# A nanobody against an archaeal ferredoxin subunit

The surface covered by this nanobody ran across several strands of the target, their neighboring loops and short helical stretches, mixing hydrophobic side chains with acidic and other polar ones. The target was a non-heme iron oxygenase ferredoxin subunit from a Euryarchaeota archaeon. All structures and binding effects described here were computed, and none is an experimental finding.

Target sequence: MVLVKACMTEDVPLNEMREFVLMDRVILIANVDGEFYAMDGTCSHQFANLSLGSRDGFIITCPLHGARFDIRTGKVVQGLGPGERVNDLRAYPVKVIDGCLNIEL

Starting nanobody: QVQLQESGGGLVQPGGSLRLSCAASGLTSKKYYMSWYRQAPGKERELVATTSTIRNKTQYADSVKGRFTISRDNAKNTVSLQMNSLKPEDTAVYYCNLYAFGPRGADNYWGQGTQVTVSS

Co-folded model of the target and the binder:
Amino acid sequence: MVLVKACMTEDVPLNEMREFVLMDRVILIANVDGEFYAMDGTCSHQFANLSLGSRDGFIITCPLHGARFDIRTGKVVQGLGPGERVNDLRAYPVKVIDGCLNIEL
Amino acid sequence: QVQLQESGGGLVQPGGSLRLSCAASGLTSKKYYMSWYRQAPGKERELVATTSTIRNKTQYADSVKGRFTISRDNAKNTVSLQMNSLKPEDTAVYYCNLYAFGPRGADNYWGQGTQVTVSS
């Protein structure tokens, strides 16, 4: 794993989420009540950008077909039913260093 | 300032073809997704096709696979949608979408839309 500087903390405002390309990966970063979490930003069913979906607490809902992921773990919380495969995503540790968000990839 | 301009819509008979084009001006990022969405009257906007400069990935909605082809000209920041074997159910306003990654995160941009009508 390598620590990669993503942005400043203010670039992901309170209770918002943003997506970044870090080392050729699309990474979703969410500010959940002042705590930062990071996960793969592309839905595993079809590659939709998860920041365009919705967030309720730690649960991210994909904008295309509504698959749901827990940003703390990357795990699927709600799939799409028979015949539609939705795989777990990776979650990444976030460290705040000198006002910057750093992601362990 | 990023702006998107769609073109190529129109009226066509079932079984016919159209080619949509979308040009992005003011785009400074080389990392982005460009997509086509469509919205029929009384329905929600739905993804039709997307292409990405990140790992050069492309995806289609199931309803258009094998009939529509998205292509990208990175030098001109232009995306096209070749629509073949058109059906009345393809009738909709088609919107270009740009999702561009900058240093402070990704930003989302929409075009004004272009009407596609498939009718006898």

Positions were numbered sequentially along each chain, without an antibody numbering scheme. Each round mutated the binder and was compared with the reference, meaning the best design up to that point.

## 1. Positions 33 and 104

We began with Y to D at position 33, in CDR1, and R to V at position 104, in CDR3. Predicted affinity was much lower. Binder Y33 had rested against target F47 and N49, and binder R104 against target D11, but the mutant could not be placed reliably. A carboxylate beside target F47 may have been costly, although either mutation could have been responsible.

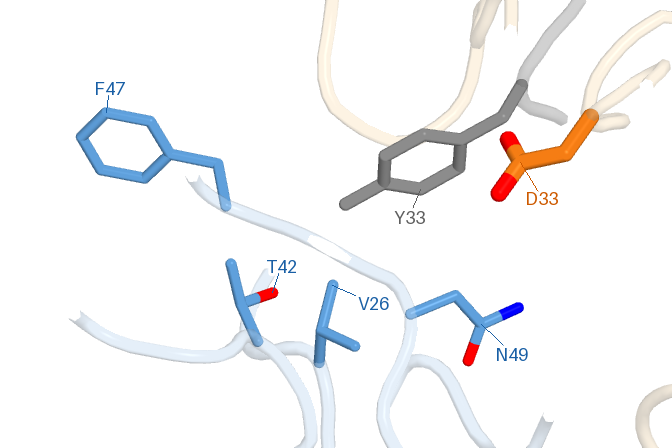
Y to D at position 33 near target V26, T42, F47 and N49, with the old side chain gray, the new one orange and target residues blue. The close-ups each come from a single predicted structure, whose polar contacts are dashed; some don't hold up in repeat predictions, and the text doesn't count them.

## 2. Positions 33 and 54

Next came Y to H at position 33 and I to W at position 54, in CDR2. The calculation strongly disfavored the pair and gave no dependable complex. Binder I54 had touched target V21 and V26, where tryptophan may have been too bulky, while histidine offered target F47 a smaller, more polar ring.

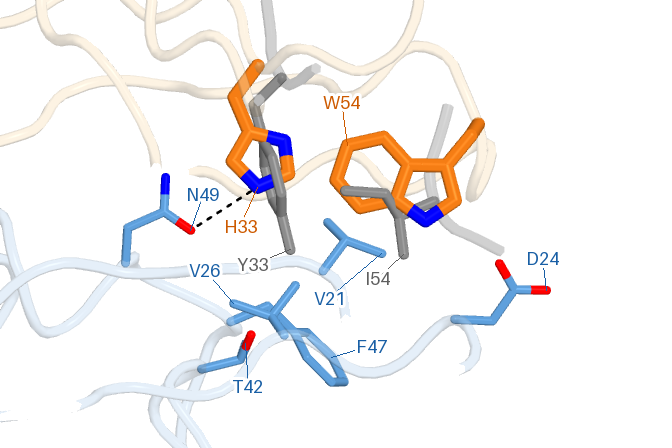
I to W at position 54 and Y to H at position 33, near target V21, V26, F47 and N49.

## 3. Positions 103 and 104

Within CDR3, P to V at position 103 and R to Q at position 104 greatly reduced predicted binding. Binder P103 had only grazed target A6, C7 and F20, while binder R104 lay against target D11. The mutant's placement was uncertain, so lost loop rigidity and lost charge attraction remained possibilities only.

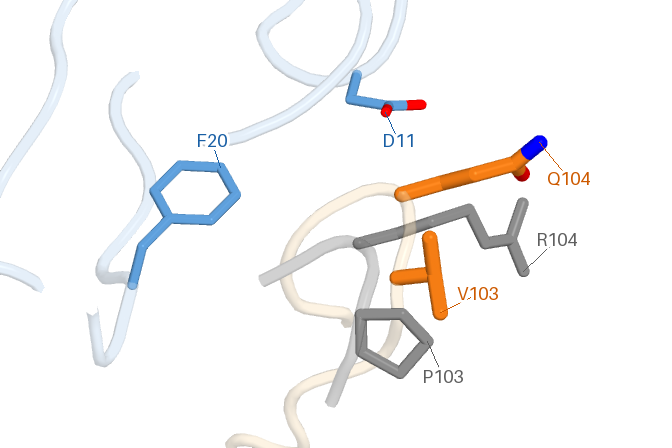
R to Q at position 104 and P to V at position 103, with target D11 and F20.

## 4. Positions 31 and 33

Within CDR1, K to Y at position 31 and Y to F at position 33 improved predicted binding, and this design became the reference. Position 31 traded a salt bridge with target D24 for packing against target V21. The ring at 33, now without its hydroxyl, shifted its contacts from target F47 and N49 to V26. Covering these valines with aromatic rings plausibly buried more hydrophobic surface, though neither mutation was tested alone.

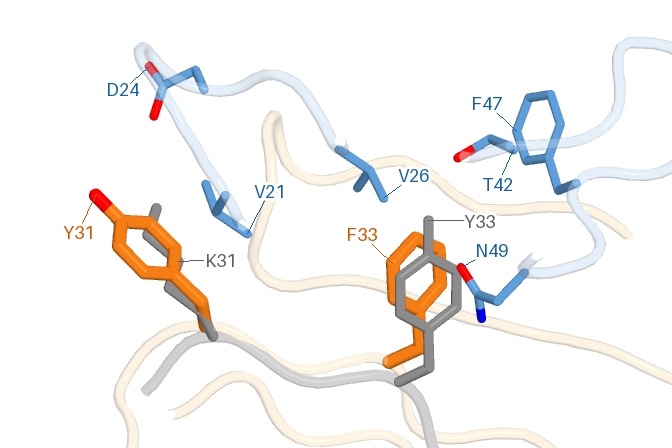
Y to F at position 33 and K to Y at position 31, near target V21, D24, V26 and F47.

## 5. Positions 55 and 103

With R to K at position 55, in CDR2, and P to D at position 103, predicted binding was essentially unchanged, and the reference stayed. Binder R55 had hydrogen-bonded to the backbone of target D24 while sitting near the like charge of target R25. Lysine simply leaned on D24, so a lost bond may have offset eased repulsion. Aspartate at 103, like proline, hardly reached the target.

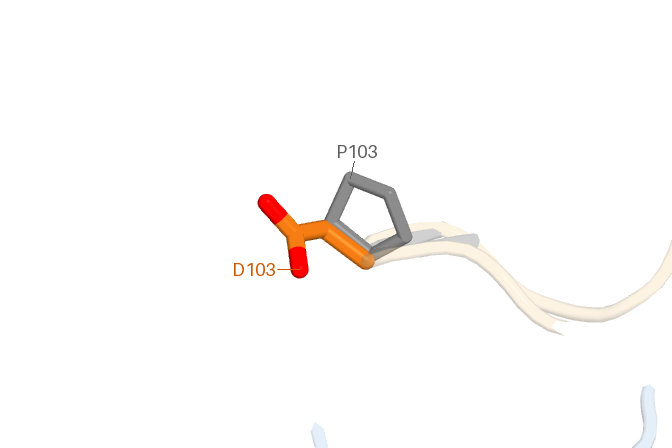
P to D at position 103, with no target residue near enough to draw.

## 6. Positions 31 and 101

This round combined Y to T at position 31 with F to W at position 101, in CDR3. The modelled interaction got much weaker, and no trustworthy arrangement emerged. Binder F101 had lain across target E19, F20, V21 and V26, with binder Y31 also covering V21. Shrinking one side chain while enlarging the other may have spoiled their shared fit.

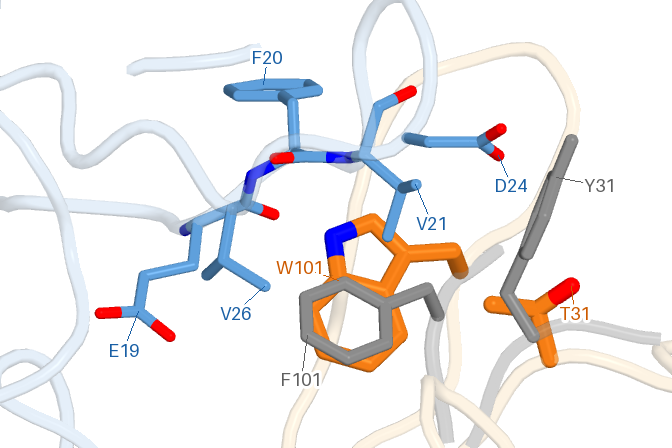
F to W at position 101 and Y to T at position 31, near target E19, F20, V21, D24 and V26.

## 7. Positions 54 and 99

Then came I to V at position 54 and Y to F at position 99, in CDR3. Predicted affinity was higher, and both mutations were carried forward. Binder V54 kept contact with target V26 but let go of V21. Binder F99 lost the tyrosine's hydrogen bonds to target E19 and S51, yet still packed against E19, N49 and L52. Those bonds were apparently dispensable, perhaps because they barely repaid the cost of taking a hydroxyl out of water. The gain could be assigned only to the pair.

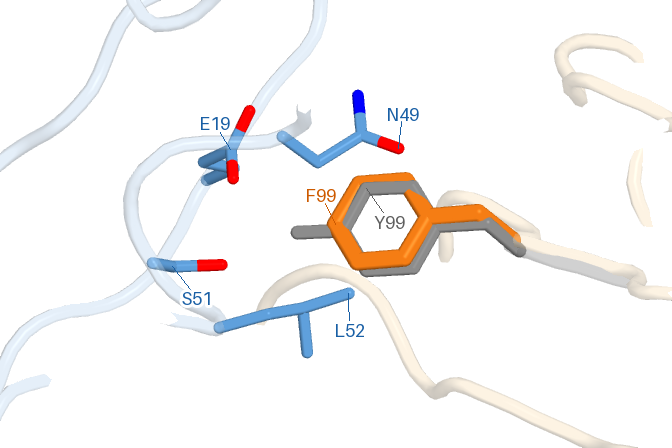
Y to F at position 99, with target E19, N49, S51 and L52.

## 8. Positions 52 and 101

S to M at position 52, in CDR2, together with F to W at position 101, was computed to be highly unfavorable. Binder S52 had made no lasting target contact, whereas F101 sat on the strands carrying target V21 and V26. Both replacements added bulk, but without a reliable structure, crowding was only a guess.

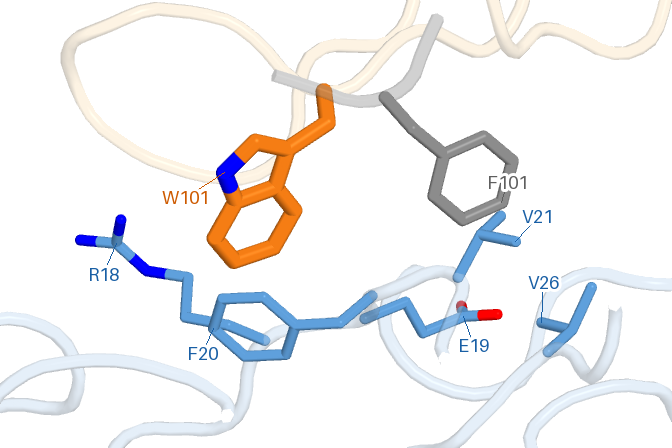
F to W at position 101, overlaid on the earlier design's pose, with target R18, E19, F20, V21 and V26.

## 9. Positions 33 and 101

Pairing F to Q at position 33 with F to W at position 101 left predicted affinity about level, and neither was kept. In the current reference, binder F33 touched both V26 and F47 of the target. Glutamine instead hydrogen-bonded to target N49 and the F47 backbone. Binder W101 retained the phenylalanine's packing and added a hydrogen bond to target E19, while binder V54 regained target V21. Tryptophan could therefore fit in this setting, possibly because a flexible residue at 33 left it room near target V26.

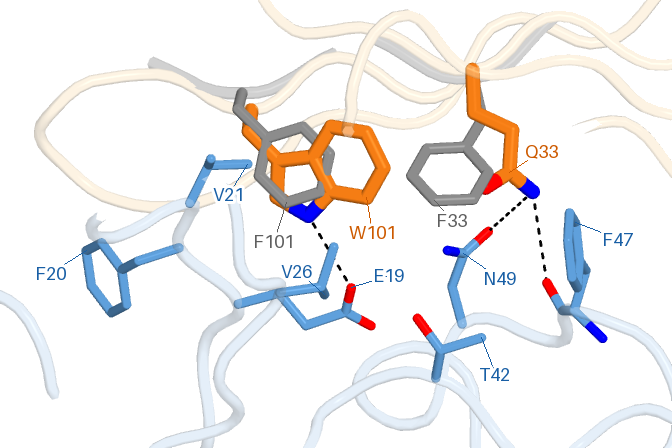
F to W at position 101 and F to Q at position 33, near target E19, V26, F47 and N49.

## 10. Positions 33 and 55

F to R at position 33 and R to N at position 55 followed, and predicted binding was sharply reduced. Binder R33 hydrogen-bonded to target T42 and N49 but gave up the packing on V26 and F47. Binder N55 made no persistent contact, and binder Q59 lost its bond to the target F47 backbone. These losses apparently outweighed the gains, which included binder V54 touching target V21 and a salt bridge from binder R104 to target D11.

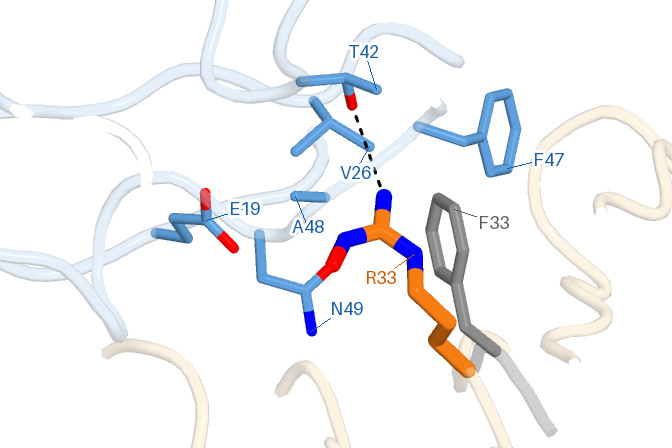
F to R at position 33, with target V26, T42, F47 and N49.

## 11. Positions 101 and 107

In CDR3, F to W at position 101 was joined by D to Q at position 107. Predicted affinity was far lower, and the binding geometry was unresolved. Binder D107 had no stable target contact, so contacts did not explain its role. With binder F33 still present, tryptophan may have lacked space over target V21 and V26.

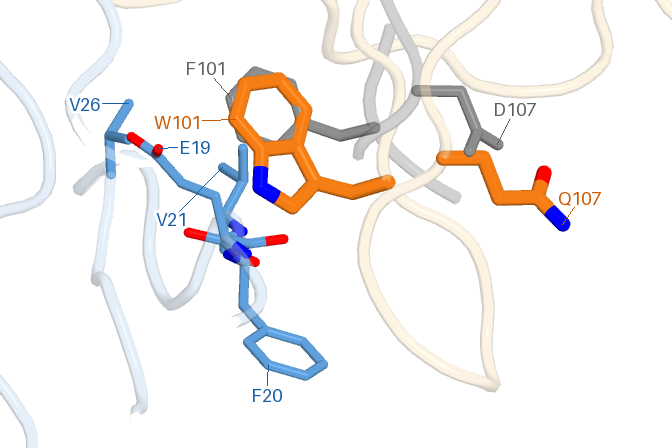
F to W at position 101 and D to Q at position 107, with target E19, F20, V21 and V26.

## 12. Positions 29 and 52

S to A at position 29, in CDR1, and S to M at position 52 were heavily disfavored by the calculation. Neither serine had consistently touched the target, and the mutant found no convincing placement. Contacts offered no explanation, though the serines may have supported the shapes of their loops.

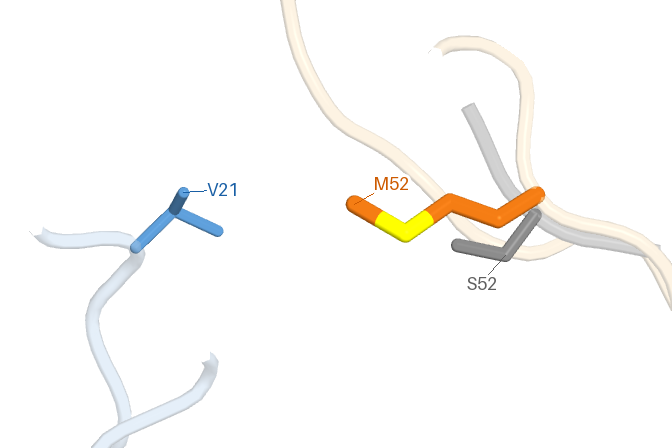
S to M at position 52, overlaid on the earlier design's pose, with target V21.

## 13. Positions 99 and 106

After F to R at position 99 and A to S at position 106, both in CDR3, the modelled interaction got weaker. Binder R99 formed a salt bridge with target E19 and hydrogen bonds to T42 and the G41 backbone, but left L52. Binder S106 still hydrogen-bonded to target E19, though alanine's backbone-to-backbone bond was gone.

Elsewhere, binder F33 lost target F47 and binder V54 lost target V26. In the binder's framework, L47 moved from target L64 to Q46, and E44 met target H65. The new polar contacts seemed to come at the expense of hydrophobic packing.

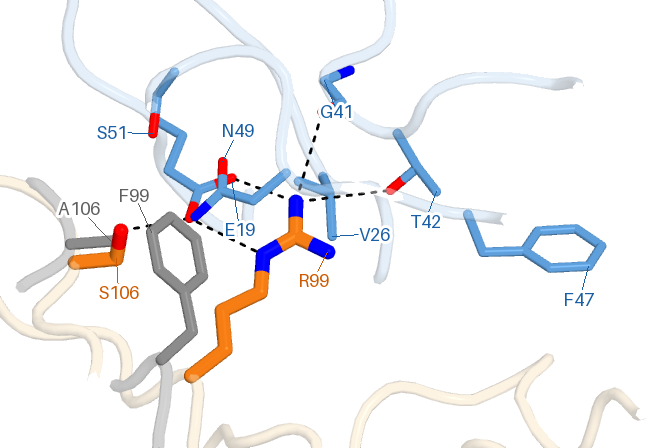
F to R at position 99 and A to S at position 106, near target E19, G41, T42 and N49.

## 14. Positions 52 and 107

Combining S to M at position 52 with D to Q at position 107 was computed to be very unfavorable. Neither original residue had a regular partner on the target, and the mutant complex was too uncertain to interpret. An indirect effect on loop conformation was one possibility.

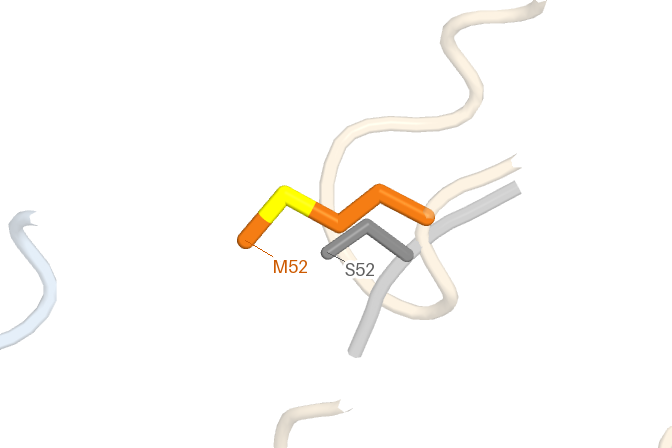
S to M at position 52, with no target residue within drawing range.

## 15. Positions 101 and 108

F to R at position 101 came with N to L at position 108, also in CDR3. Predicted binding was greatly reduced, with no well-defined complex. Binder F101 had covered target V21 and V26, and binder N108 had touched target L52. A charged group probably suited those valines poorly, although the leucine may also have contributed.

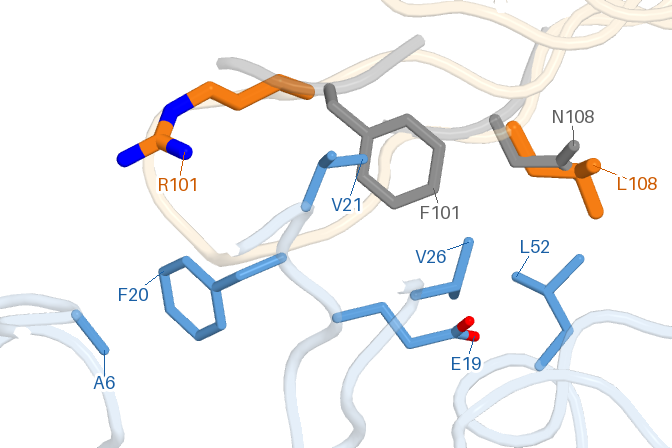
F to R at position 101 and N to L at position 108, overlaid on the earlier design's pose, with target E19, V21, V26 and L52.

## 16. Positions 54 and 106

With V to W at position 54 and A to Y at position 106, the modelled interaction became far weaker. Binder V54 had nestled against target V26, and binder A106 had paired backbone to backbone with target E19. Large rings may have blocked such close approaches, though there was no credible mutant structure to confirm it.

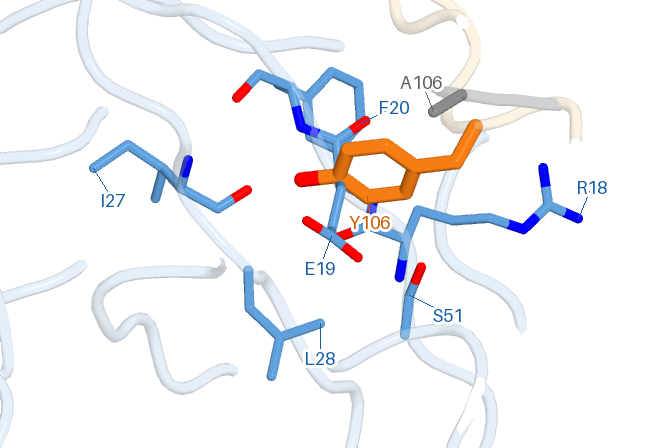
A to Y at position 106, overlaid on the earlier design's pose, with target R18, E19, F20 and S51.

## The overall picture

The best design was the one from round 7. It carried K to Y at position 31, Y to F at position 33, I to V at position 54 and Y to F at position 99. Its predicted affinity was much higher than that of the start, and its interface was modelled with confidence.

Final nanobody: QVQLQESGGGLVQPGGSLRLSCAASGLTSKYYFMSWYRQAPGKERELVATTSTVRNKTQYADSVKGRFTISRDNAKNTVSLQMNSLKPEDTAVYYCNLFAFGPRGADNYWGQGTQVTVSS

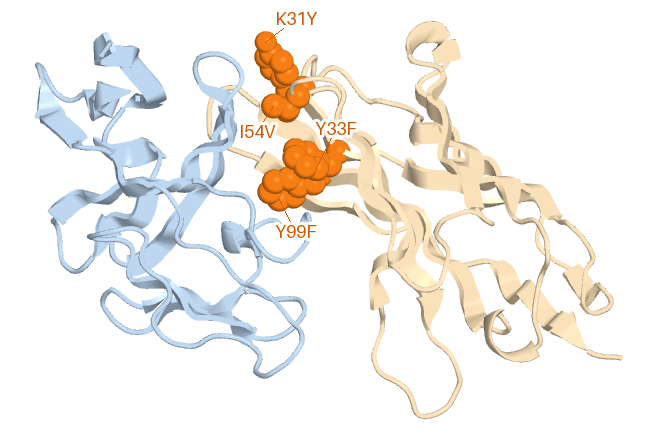
The whole final complex, with the target pale blue, the binder pale orange and side chains changed from the start as orange spheres.

What did this target want from a binder? The predictions favored aromatic rings over its hydrophobic patches: binder F33 on target V26 and F47, F99 on target E19, N49 and L52, and F101 on target E19 through V21 and V26. Binder Y31 covered target V21 and, in the final model, also hydrogen-bonded to D24. Compact residues completed the fit, with V54 against target V26 and A106 bonded to the target E19 backbone. Around these, binder T50, K57 and Q59 gathered on target F47, R55 held the target D24 backbone, R104 met target D11, and framework Y37 and L47 touched target L64.

Because mutations came in pairs, the cautions were tentative. The predictions disfavored designs with charged residues at 33, 99 or 101, bulky ones at 52, 54 or 106, or a replacement for R104 or D107. They tolerated tryptophan at 101 only alongside glutamine at 33. Above all, they favored preserving close hydrophobic packing over trading it for additional hydrogen bonds or salt bridges.